# Designing an antibody Fv against a bacterial DUF5675 protein

The target is a bacterial protein containing a DUF5675 domain.

Target sequence: MTVHDFPRETLTLKRIRSGDDGVFGHLFRSKEQLGVTCEDPWNDNRRGKSCIPTGRYLCVPHSGTKYKGVWEVNGVPGRSAILIHAGYTIDDTQGCILVGQTFGYLSEKPAVLNSRLTLAKLKKLLPDQFILGIQDATNLKPSKE

The site combines a largely hydrophobic strand surface with neighboring loops, one of them rich in charged residues. The binder is an antibody Fv with a heavy chain (HC) and a light chain (LC).

Starting design: VH: DVQLQESGPSLVKPSQTLSLTCSVTGDSIIREAWSWIRKFPGNRLEYMGFVLGFGDSYYNPSLKSRISITRDTSKNQYYLDLNSVTTEDTATYYCANGNFDYWGQGTLVTVSA VL: DIVLTQSPATLSVTPGNSVSLSCRASQSVDDDLHWYQQKSHESPRLLIKYSTTLESGIPSRFSGSGSGTDFTLSINSVETEDFGMYFCQQSASTNFTFGGGTKLEIK

Modelled complex:
């Protein structure tokens, strides 16, 4: 038995669109798309206001009281309590990663939809710990529309 | 308890590469980000950058053309390479975690002809 | 880069008196401002995180205040072990920066 078990699963979050109403991406395991994501706009990693920097992070189960059955993204410099959790638009997060099944709109705001169902699906598919690789794919710059 | 220890040469000639090692004990380096900071003569501190436990790095823009911060998870170590040094790179170099809760003791590196 | 300007550069104090150290940011850093002490031949030591939160194990005579651009570290009844350098640091941007420091010395 090793002193530390290395995570064997890696997810990729590819950010494909960036705008004032959010940063939107695709969530993959290898080549399989597991869902879509919504994050706050990039604001220089500012706590409570920005999505986190690109890179590979350890994700572990979160043990807080407000959000149950979610993952925490570890090791973000200058940040804490960065969660992968349910929600629809940037109004539902202060720097966390929201997951959903498809992109859409709520009250004319860009959104991810079916977020709670998607989180439940991910809890079923994924181990307690995994690597999350966050990539900037906005150089393809799909229209915000 | 997490502990950090810098090691490497104390004297480097101009134009060479300054290479330092930080050894981390008490936890696995995959759990956090790991930083290098330097303190110049005159007490000015400069953040140099970090490496994530899985290898991604961020560098201070003023150093970006000549800095590399890397790690080796099997040795539980991370590294600083600073290329093309000048006498202006003479400083005490510290390793620290990403939120600066833990610091090494620092190592003075003198760049001199 | 966010510039942090500390004042005064040097502060002479008789033990037992209280002092305040200033850090000013070139733009708002919200409460993402931290304070460190560095004694001679030692590493920096975190005192205050997020402007006001005392780090575990730090004496209660240290306190921090401020938000936005103006921040203060206060030391109530300075003790002889408090002499040394004090630095502020911001984490409101990816490129963390430090202030130029205040040297606290015996009068």
């Amino acid at each position: 038995m090793t002193v530390h078990d290395f995570p064997r699963e890696t997810l990729t979050l590819k950010r494909i669109r960036s705008g004032d109403d959010g940063v939107f991406g695709h969530l993959f395991r290898s080549k399989e798309q597991l869902g879509v994501t919504c994050e706050d706009p990039w604001n220089d990693n500012r706590r409570g206001k920005s999505c986190i920097p690109t890179g590979r992070y350890l994700c572990v189960p979160h043990s807080g009281t407000k959000y149950k059955g979610v993952w925490e993204v570890n090791g973000v410099p200058g940040r804490s309590a960065i969660l992968i959790h349910a929600g629809y638009t940037i109004d539902d997060t202060q720097g966390c990663i929201l997951v959903g099944q498809t992109f859409g709109y709520l009250s004319e705001k860009p959104a991810v939809l079916n977020s709670r169902l998607t989180l439940a699906k991910l809890k079923k598919l994924l181990p307690d710990q995994f690597i999350l690789g966050i990539q900037d794919a906005t150089n393809l710059k799909p229209s915000k529309e | 308890d997490v502990q950090l220890q810098e090691s490497g040469p104390s004297l480097v000639k101009p134009s060479q590469t300054l290479s330092l090692t930080c050894s981390v004990t008490g936890d696995s380096i995959i759990r956090e980000a790991w930083s290098w900071i330097r303190k110049f003569p005159g007490n000015r501190l400069e953040y140099m950058g970090f490496v994530l436990g899985f290898g991604d790095s961020y560098y201070n823009p003023s150093l970006k053309s000549r800095i590399s911060i890397t790690r080796d998870t099997s040795k539980n170590q991370y590294y600083l390479d600073l290329n093309s040094v000048t006498t202006e790179d003479t400083a005490t170099y510290y390793c620290a975690n990403g939120n600066f809760d833990y610091w090494g003791q620092g190592t003075l590196v003198t760049v001199s002809a | 880069d966010i510039v942090l300007t500390q004042s005064p550069a040097t502060l002479s104090v008789t033990p037992g008196n209280s002092v305040s150290l200033s850090c000013r940011a070139s733009q708002s850093v919200d409460d993402d401002l931290h304070w460190y002490q560095q004694k001679s031949h030692e590493s920096p030591r975190l005192l205050i995180k997020y402007s006001t939160t005392l780090e575990s194990g730090i004496p209660s005579r240290f306190s921090g205040s401020g938000s936005g651009t103006d921040f203060t570290l206060s030391i109530n009844s300075v003790e002889t072990e408090d002499f040394g350098m004090y630095f502020c640091q911001q984490s409101a941007s990816t490129n963390f920066t430090f202030g130029g420091g205040t040297k606290l010395e015996i009068k």

Binder residues carry an HC or LC label, and unlabeled residues belong to the target. Numbering runs sequentially along each chain. At the start, the HC covers Phe6, Gly55 to Leu58, Pro77 and Ile131, while the LC mainly faces Asp44, Arg46 and Arg47.

All structures and outcomes here are computed predictions, not laboratory measurements. Each variant is built on the working design, the best so far, and compared with it.

## 1. HC p.Ser57Thr

HC Ser57, in CDR-H2, has no lasting contact with the target. Predicted target engagement after the mutation is comparable to that of the working design, which stays unchanged. Threonine makes no steady contact either, which probably explains the tolerance, although HC Leu52 now reaches Pro77.

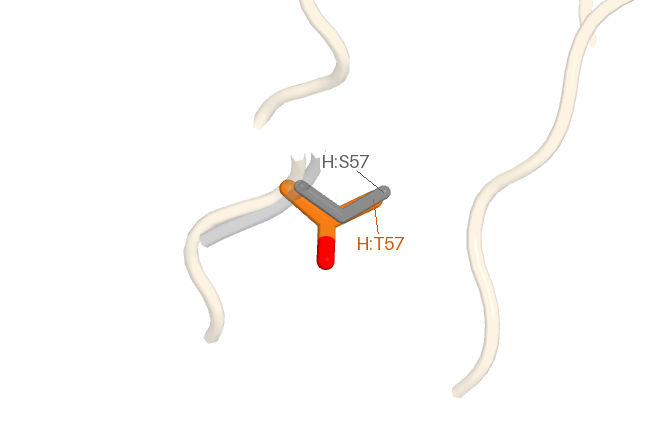
HC p.Ser57Thr, with the old side chain gray and the new one orange; target residues, blue in close-ups, are too distant to appear here. Dashes in these pictures mark polar contacts in a single prediction; the discussion ignores those that don't recur across predictions.

## 2. HC p.Ala33Lys/p.Leu52Pro/p.Gly98Ser

HC Ala33 (CDR-H1) rests on Pro77, HC Leu52 (CDR-H2) lies against Gly55 and Tyr57, and HC Gly98 (CDR-H3) grazes Pro77 and Gly78. The mutations are predicted to render the binder far less potent at binding and are dropped.

No reliable bound arrangement emerges. Lysine may crowd Pro77, or proline may distort CDR-H2, but the three effects cannot be separated.

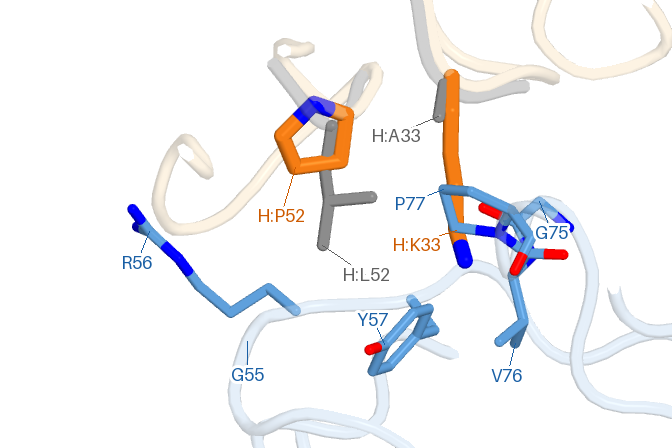
HC p.Ala33Lys/p.Leu52Pro overlaid on the earlier design's pose, with target Gly55 to Tyr57 and Gly75 to Pro77.

## 3. HC p.Ala33Ser

The methyl group of HC Ala33 sits against Pro77. With serine, the modelled binder appears to bind about as tightly, and the working design stands. Serine keeps that contact and adds a hydrogen bond to the Gly75 backbone, which may only repay the cost of stripping water from its hydroxyl.

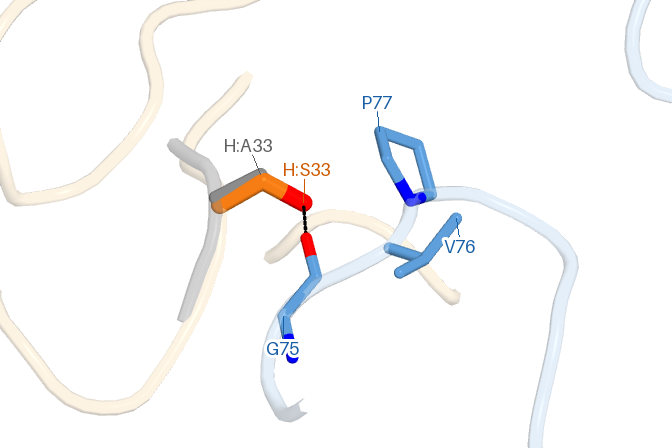
HC p.Ala33Ser beside target Gly75, Val76 and Pro77.

## 4. HC p.Leu52Asp

HC Leu52 covers Gly55 and Tyr57 on the target strand. Predicted engagement with aspartate is greatly reduced relative to the working design, so leucine stays. The variant cannot be placed on the target with confidence, plausibly because binding would bury a charge on a surface suited to nonpolar packing.

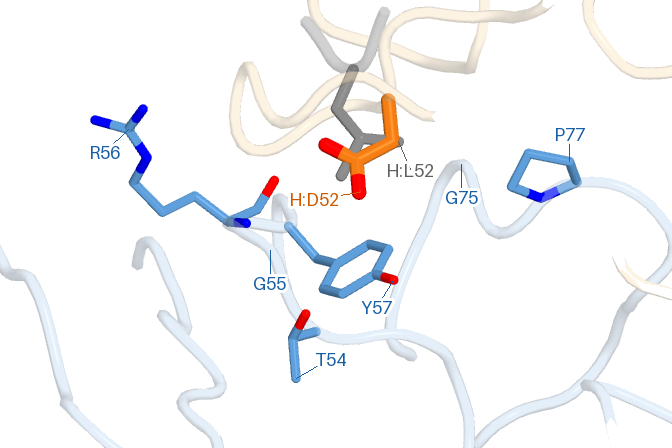
HC p.Leu52Asp overlaid on the earlier design's pose, near target Gly55, Tyr57 and Pro77.

## 5. HC p.Ala33Ser/LC p.Val29Ile/p.Asp32Gly

HC Ala33 contacts Pro77. In CDR-L1, LC Val29 brushes Arg46 and LC Asp32 forms a salt bridge with Arg47. Together the mutations render the binder more potent in predicted binding, and this variant becomes the working design.

HC Ser33 again bonds to the Gly75 backbone, and LC Ile29 remains marginal. LC Gly32 gives up the salt bridge, and LC Thr94 loses a hydrogen bond to the Asp44 backbone. These contacts do not explain the gain. Serine alone is neutral in variant 3, so the LC mutations or the combination presumably matter.

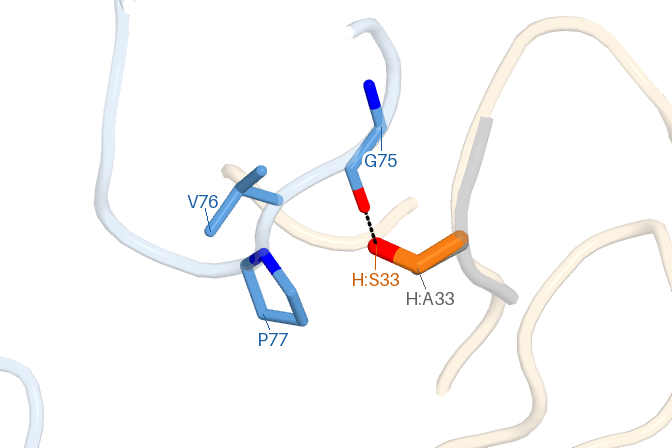
HC p.Ala33Ser in this variant, with target Gly75, Val76 and Pro77.

## 6. HC p.Leu52Trp

HC Leu52 now touches Gly55, Tyr57 and Pro77. With tryptophan, the binder is predicted to bind much less tightly, and leucine is retained.

The indole trades Gly55 for Pro53, while HC Phe54 loses Tyr57 and HC Asn99 loses a hydrogen bond to the Arg79 backbone. The ring is probably too bulky to let the surrounding loops settle.

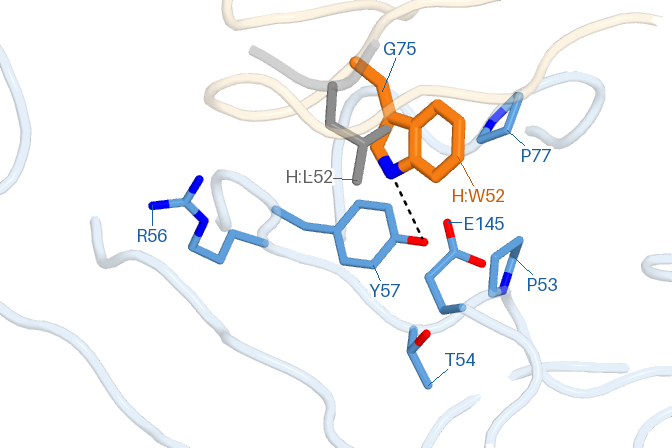
HC p.Leu52Trp among target residues including Pro53, Tyr57 and Pro77.

## 7. LC p.Gln27Pro

LC Gln27, in CDR-L1, only skims Arg46. The mutation leaves computed engagement comparable to the working design and is not adopted. Proline has no persistent target contact, suggesting that this peripheral position contributes little.

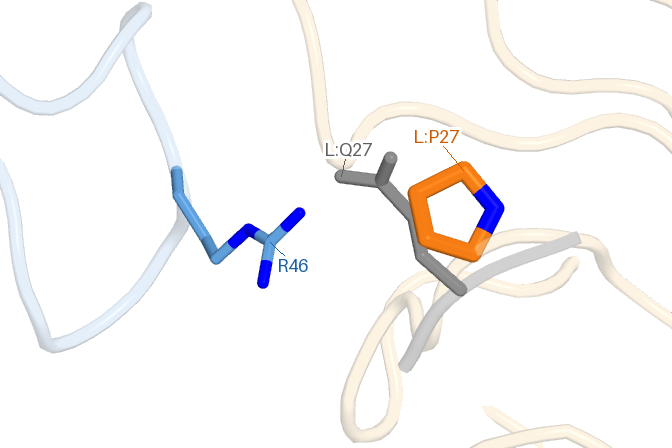
LC p.Gln27Pro near target Arg46.

## 8. LC p.Phe96Leu

LC Phe96, in CDR-L3, leans on Pro77. Leucine renders the binder neither more nor less potent in predicted binding, so phenylalanine remains.

The smaller side chain loses steady contact with the target. Elsewhere, HC Ile30 gains Leu58, LC Ala92 settles against Arg46, and the backbones of HC Arg31 and target Gly75 form a hydrogen bond. These adjustments may offset the loss.

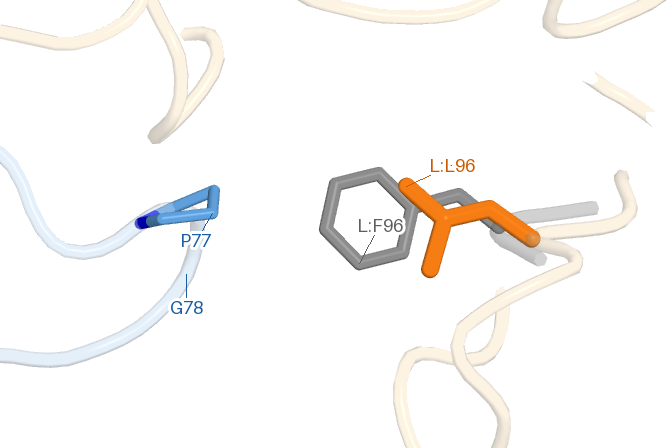
LC p.Phe96Leu beside target Pro77 and Gly78.

## 9. HC p.Ile30Ala

HC Ile30, in CDR-H1, lies against Phe6 near the target's N terminus. With alanine, the modelled binder appears to bind less tightly, and isoleucine stays. Alanine loses Phe6 and only grazes Leu58. A methyl group is likely too short to cover this hydrophobic edge.

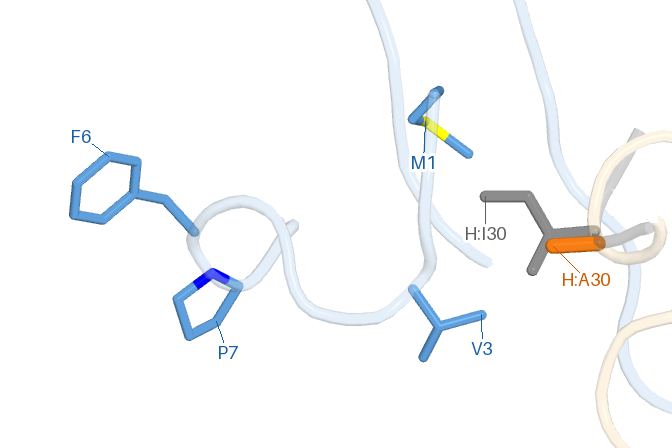
HC p.Ile30Ala with target Met1, Val3, Phe6 and Pro7.

## 10. HC p.Leu52Pro/p.Asp56Gly/LC p.Asp30Glu

HC Leu52 spans Gly55, Tyr57 and Pro77. HC Asp56, also in CDR-H2, lies over Gly55 and Arg56, forming a salt bridge with that arginine and a hydrogen bond to its backbone. LC Asp30 (CDR-L1) pairs with Arg46 and Lys49. Predicted engagement after the three mutations is reduced, and none is kept.

LC Glu30 preserves both salt bridges, but HC Pro52 retains only Tyr57 and HC Gly56 hardly reaches the target. HC Phe54 and HC Gly55 gain backbone hydrogen bonds to Arg56, while HC Phe54 loses Tyr57 and HC Asn99 loses its bond to Arg79. The CDR-H2 mutations are the likelier cause, though neither is isolated.

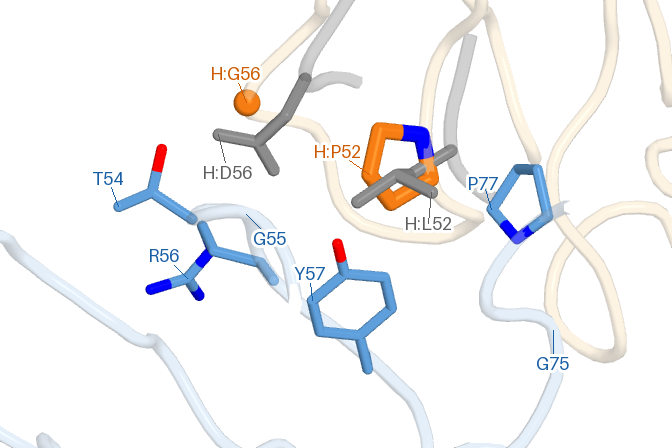
HC p.Leu52Pro/p.Asp56Gly with target Thr54 to Tyr57, Gly75 and Pro77.

## 11. HC p.Glu32Asn

HC Glu32, in CDR-H1, makes only glancing contact with Gly75. The mutation is predicted to render the binder more potent at binding, and it joins the working design. Asparagine touches Gly75 just as lightly, so direct contacts offer no explanation. Removing a charge near the interface may lower the cost of shedding water.

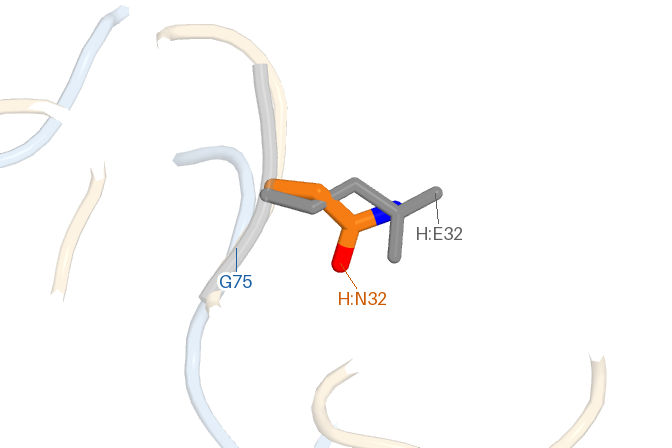
HC p.Glu32Asn near target Gly75.

## 12. HC p.Phe54Glu

HC Phe54, in CDR-H2, nestles among Phe6, Pro7, Arg56, Tyr57, Leu58 and Ile131, with its backbone hydrogen-bonded to Arg56. With glutamate, the binder is expected to bind far less tightly, so phenylalanine stays.

Glutamate keeps the hydrogen bond but lies against only Arg56 and Ile131. HC Ser28 and HC Ile30 also lose Met1. A carboxylate is probably a poor substitute for a ring that fills this hydrophobic patch.

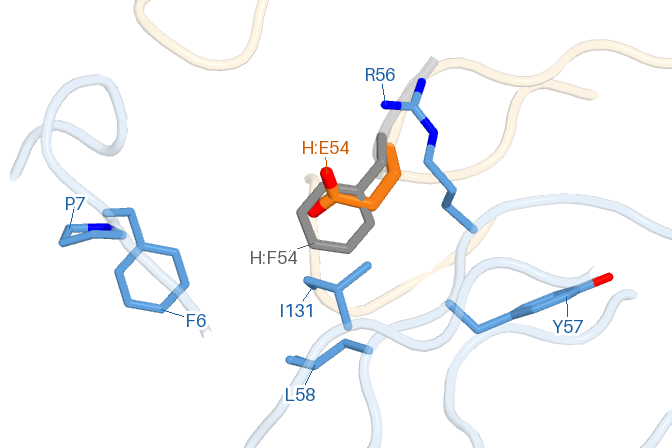
HC p.Phe54Glu with target Phe6, Pro7, Arg56 to Leu58 and Ile131.

## 13. HC p.Gly55Lys

HC Gly55 sits between two CDR-H2 contact residues and scarcely meets Arg56. Computed engagement with lysine is sharply reduced, and the mutation is discarded.

Lysine makes equally little contact, leaving the loss unexplained by packing. The turn may need a backbone conformation that favors glycine, or the new positive charge may repel Arg56.

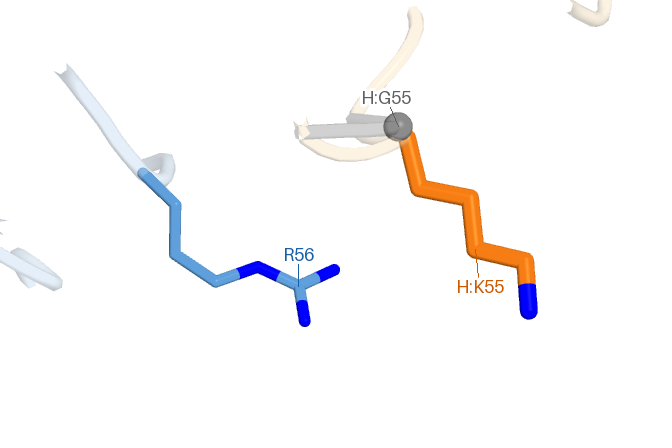
HC p.Gly55Lys beside target Arg56.

## 14. LC p.Thr94Ile

LC Thr94, in CDR-L3, contacts Trp42 and Asn45 and hydrogen-bonds to Asp44 through both backbone and hydroxyl. With isoleucine, the modelled binder appears to bind more tightly, and this variant becomes the working design.

Isoleucine gives up the hydroxyl bond, but its backbone keeps the existing bond and adds one to the Asp44 backbone. Its side chain retains Asn45 and exchanges Trp42 for Pro53. Nonpolar packing on proline and closer backbone pairing plausibly account for the gain.

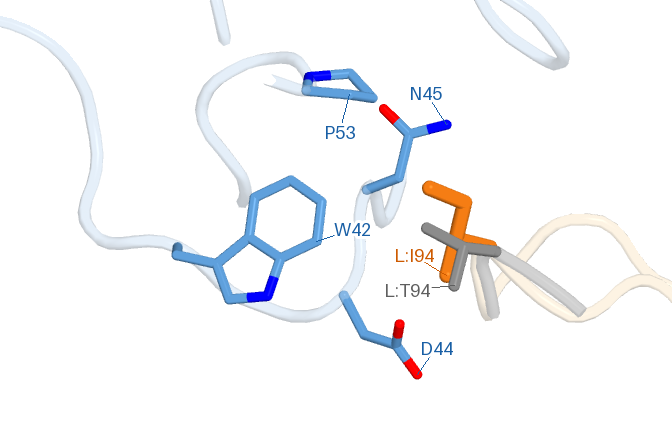
LC p.Thr94Ile with target Trp42, Asp44, Asn45 and Pro53.

## 15. HC p.Asp56Ser/LC p.Ser28Asp/p.Tyr50His

HC Asp56 holds Arg56 through a salt bridge and a hydrogen bond. The backbone of LC Ser28 (CDR-L1) bonds to Arg46, while LC Tyr50 (CDR-L2) rests on Arg47 and bonds to the Gly78 backbone. The mutations render the binder less potent in predicted binding and are not carried forward.

HC Ser56 retains only faint contacts, LC Asp28 keeps its backbone bond, and LC His50 keeps Arg47 but loses the Gly78 bond. Packing between LC Ala92 and target Arg46 also disappears. Losing the acid at HC position 56 is a plausible cause, shared with variant 10, but it is never tested alone.

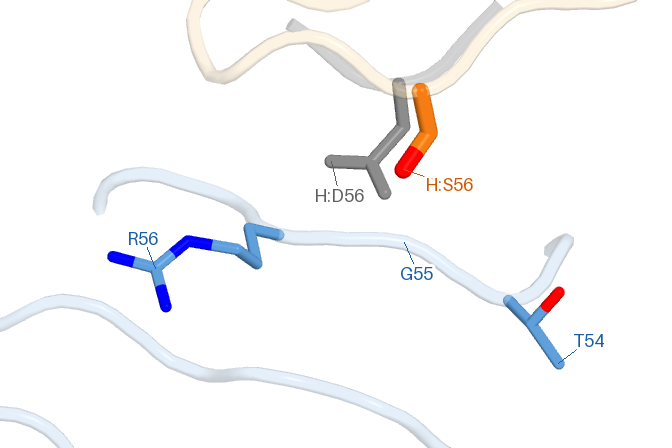
HC p.Asp56Ser with target Thr54, Gly55 and Arg56.

## 16. LC p.Tyr50Asp

LC Tyr50 links Arg47 and the Gly78 backbone. Predicted engagement with aspartate is comparable to the working design, which keeps tyrosine. Aspartate stays against Arg47 and forms a salt bridge with it, perhaps balancing the lost Gly78 bond and the lost packing of LC Ala92 against Arg46.

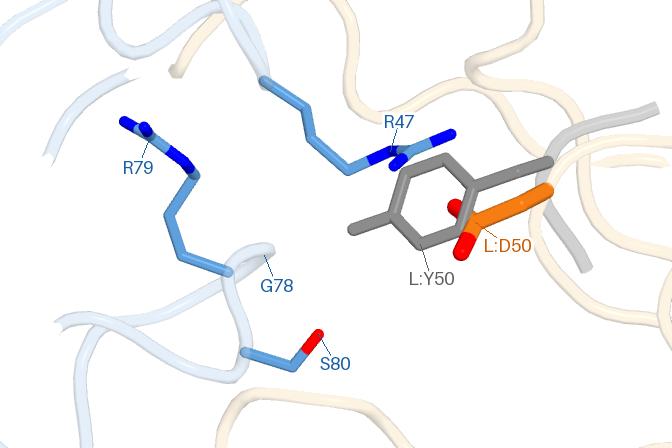
LC p.Tyr50Asp with target Arg47 and Gly78 to Ser80.

## 17. HC p.Asp56Glu

HC Asp56 covers Gly55 and engages both the side chain and backbone of Arg56. Glutamate is predicted to render the binder neither more nor less potent at binding, and aspartate stays. The longer acid reproduces the same contacts, suggesting that the carboxylate matters more than its exact reach.

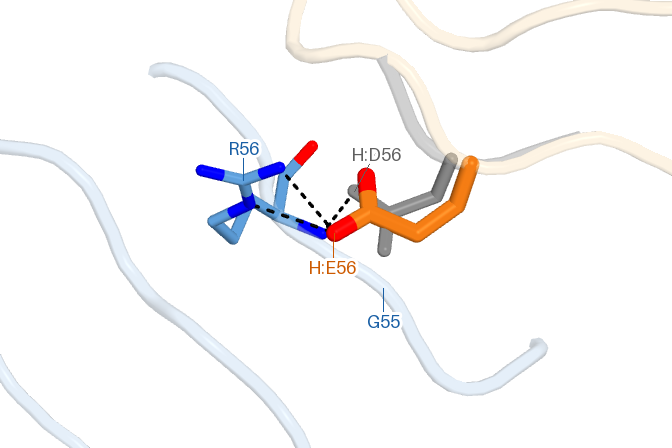
HC p.Asp56Glu beside target Gly55 and Arg56.

## The final design

The best design overall is variant 14, which carries HC p.Glu32Asn/p.Ala33Ser and LC p.Val29Ile/p.Asp32Gly/p.Thr94Ile. Its predicted binding is far better than that of the starting design, and its interface is modelled with confidence.

Final design: VH: DVQLQESGPSLVKPSQTLSLTCSVTGDSIIRNSWSWIRKFPGNRLEYMGFVLGFGDSYYNPSLKSRISITRDTSKNQYYLDLNSVTTEDTATYYCANGNFDYWGQGTLVTVSA VL: DIVLTQSPATLSVTPGNSVSLSCRASQSIDDGLHWYQQKSHESPRLLIKYSTTLESGIPSRFSGSGSGTDFTLSINSVETEDFGMYFCQQSASINFTFGGGTKLEIK

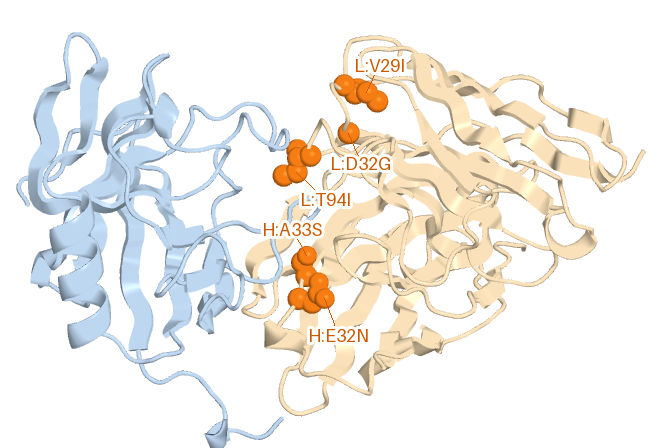
The final complex, with the target pale blue, the binder pale orange and side chains that differ from the start as orange spheres.

## What this target wants from a binder

The predictions favor a closely fitted CDR-H2 on the target strand. That means a medium-sized nonpolar side chain such as HC Leu52 over Tyr57, the ring of HC Phe54 in the hydrophobic patch, and HC Gly55 in the turn. Either acid at HC position 56 can pair with Arg56. In CDR-H1, they favor the hydrophobic reach of HC Ile30, asparagine over glutamate at HC position 32, and a small residue at HC position 33 against Pro77.

On the LC, the favored design sets LC Ile94 against Asn45 and Pro53, with its backbone bonded to Asp44. LC Asp30 and LC Asp31 meet the basic loop of Arg46, Arg47 and Lys49, although the salt bridge from LC position 32 appears dispensable in the combination tried. HC position 57 and LC positions 27, 50 and 96 tolerate the single mutations tested.

The predictions weigh most heavily against aspartate or tryptophan at HC position 52, glutamate at HC position 54 and lysine at HC position 55. They also disfavor trimming HC Ile30 to alanine and, less certainly, removing the acid at HC position 56.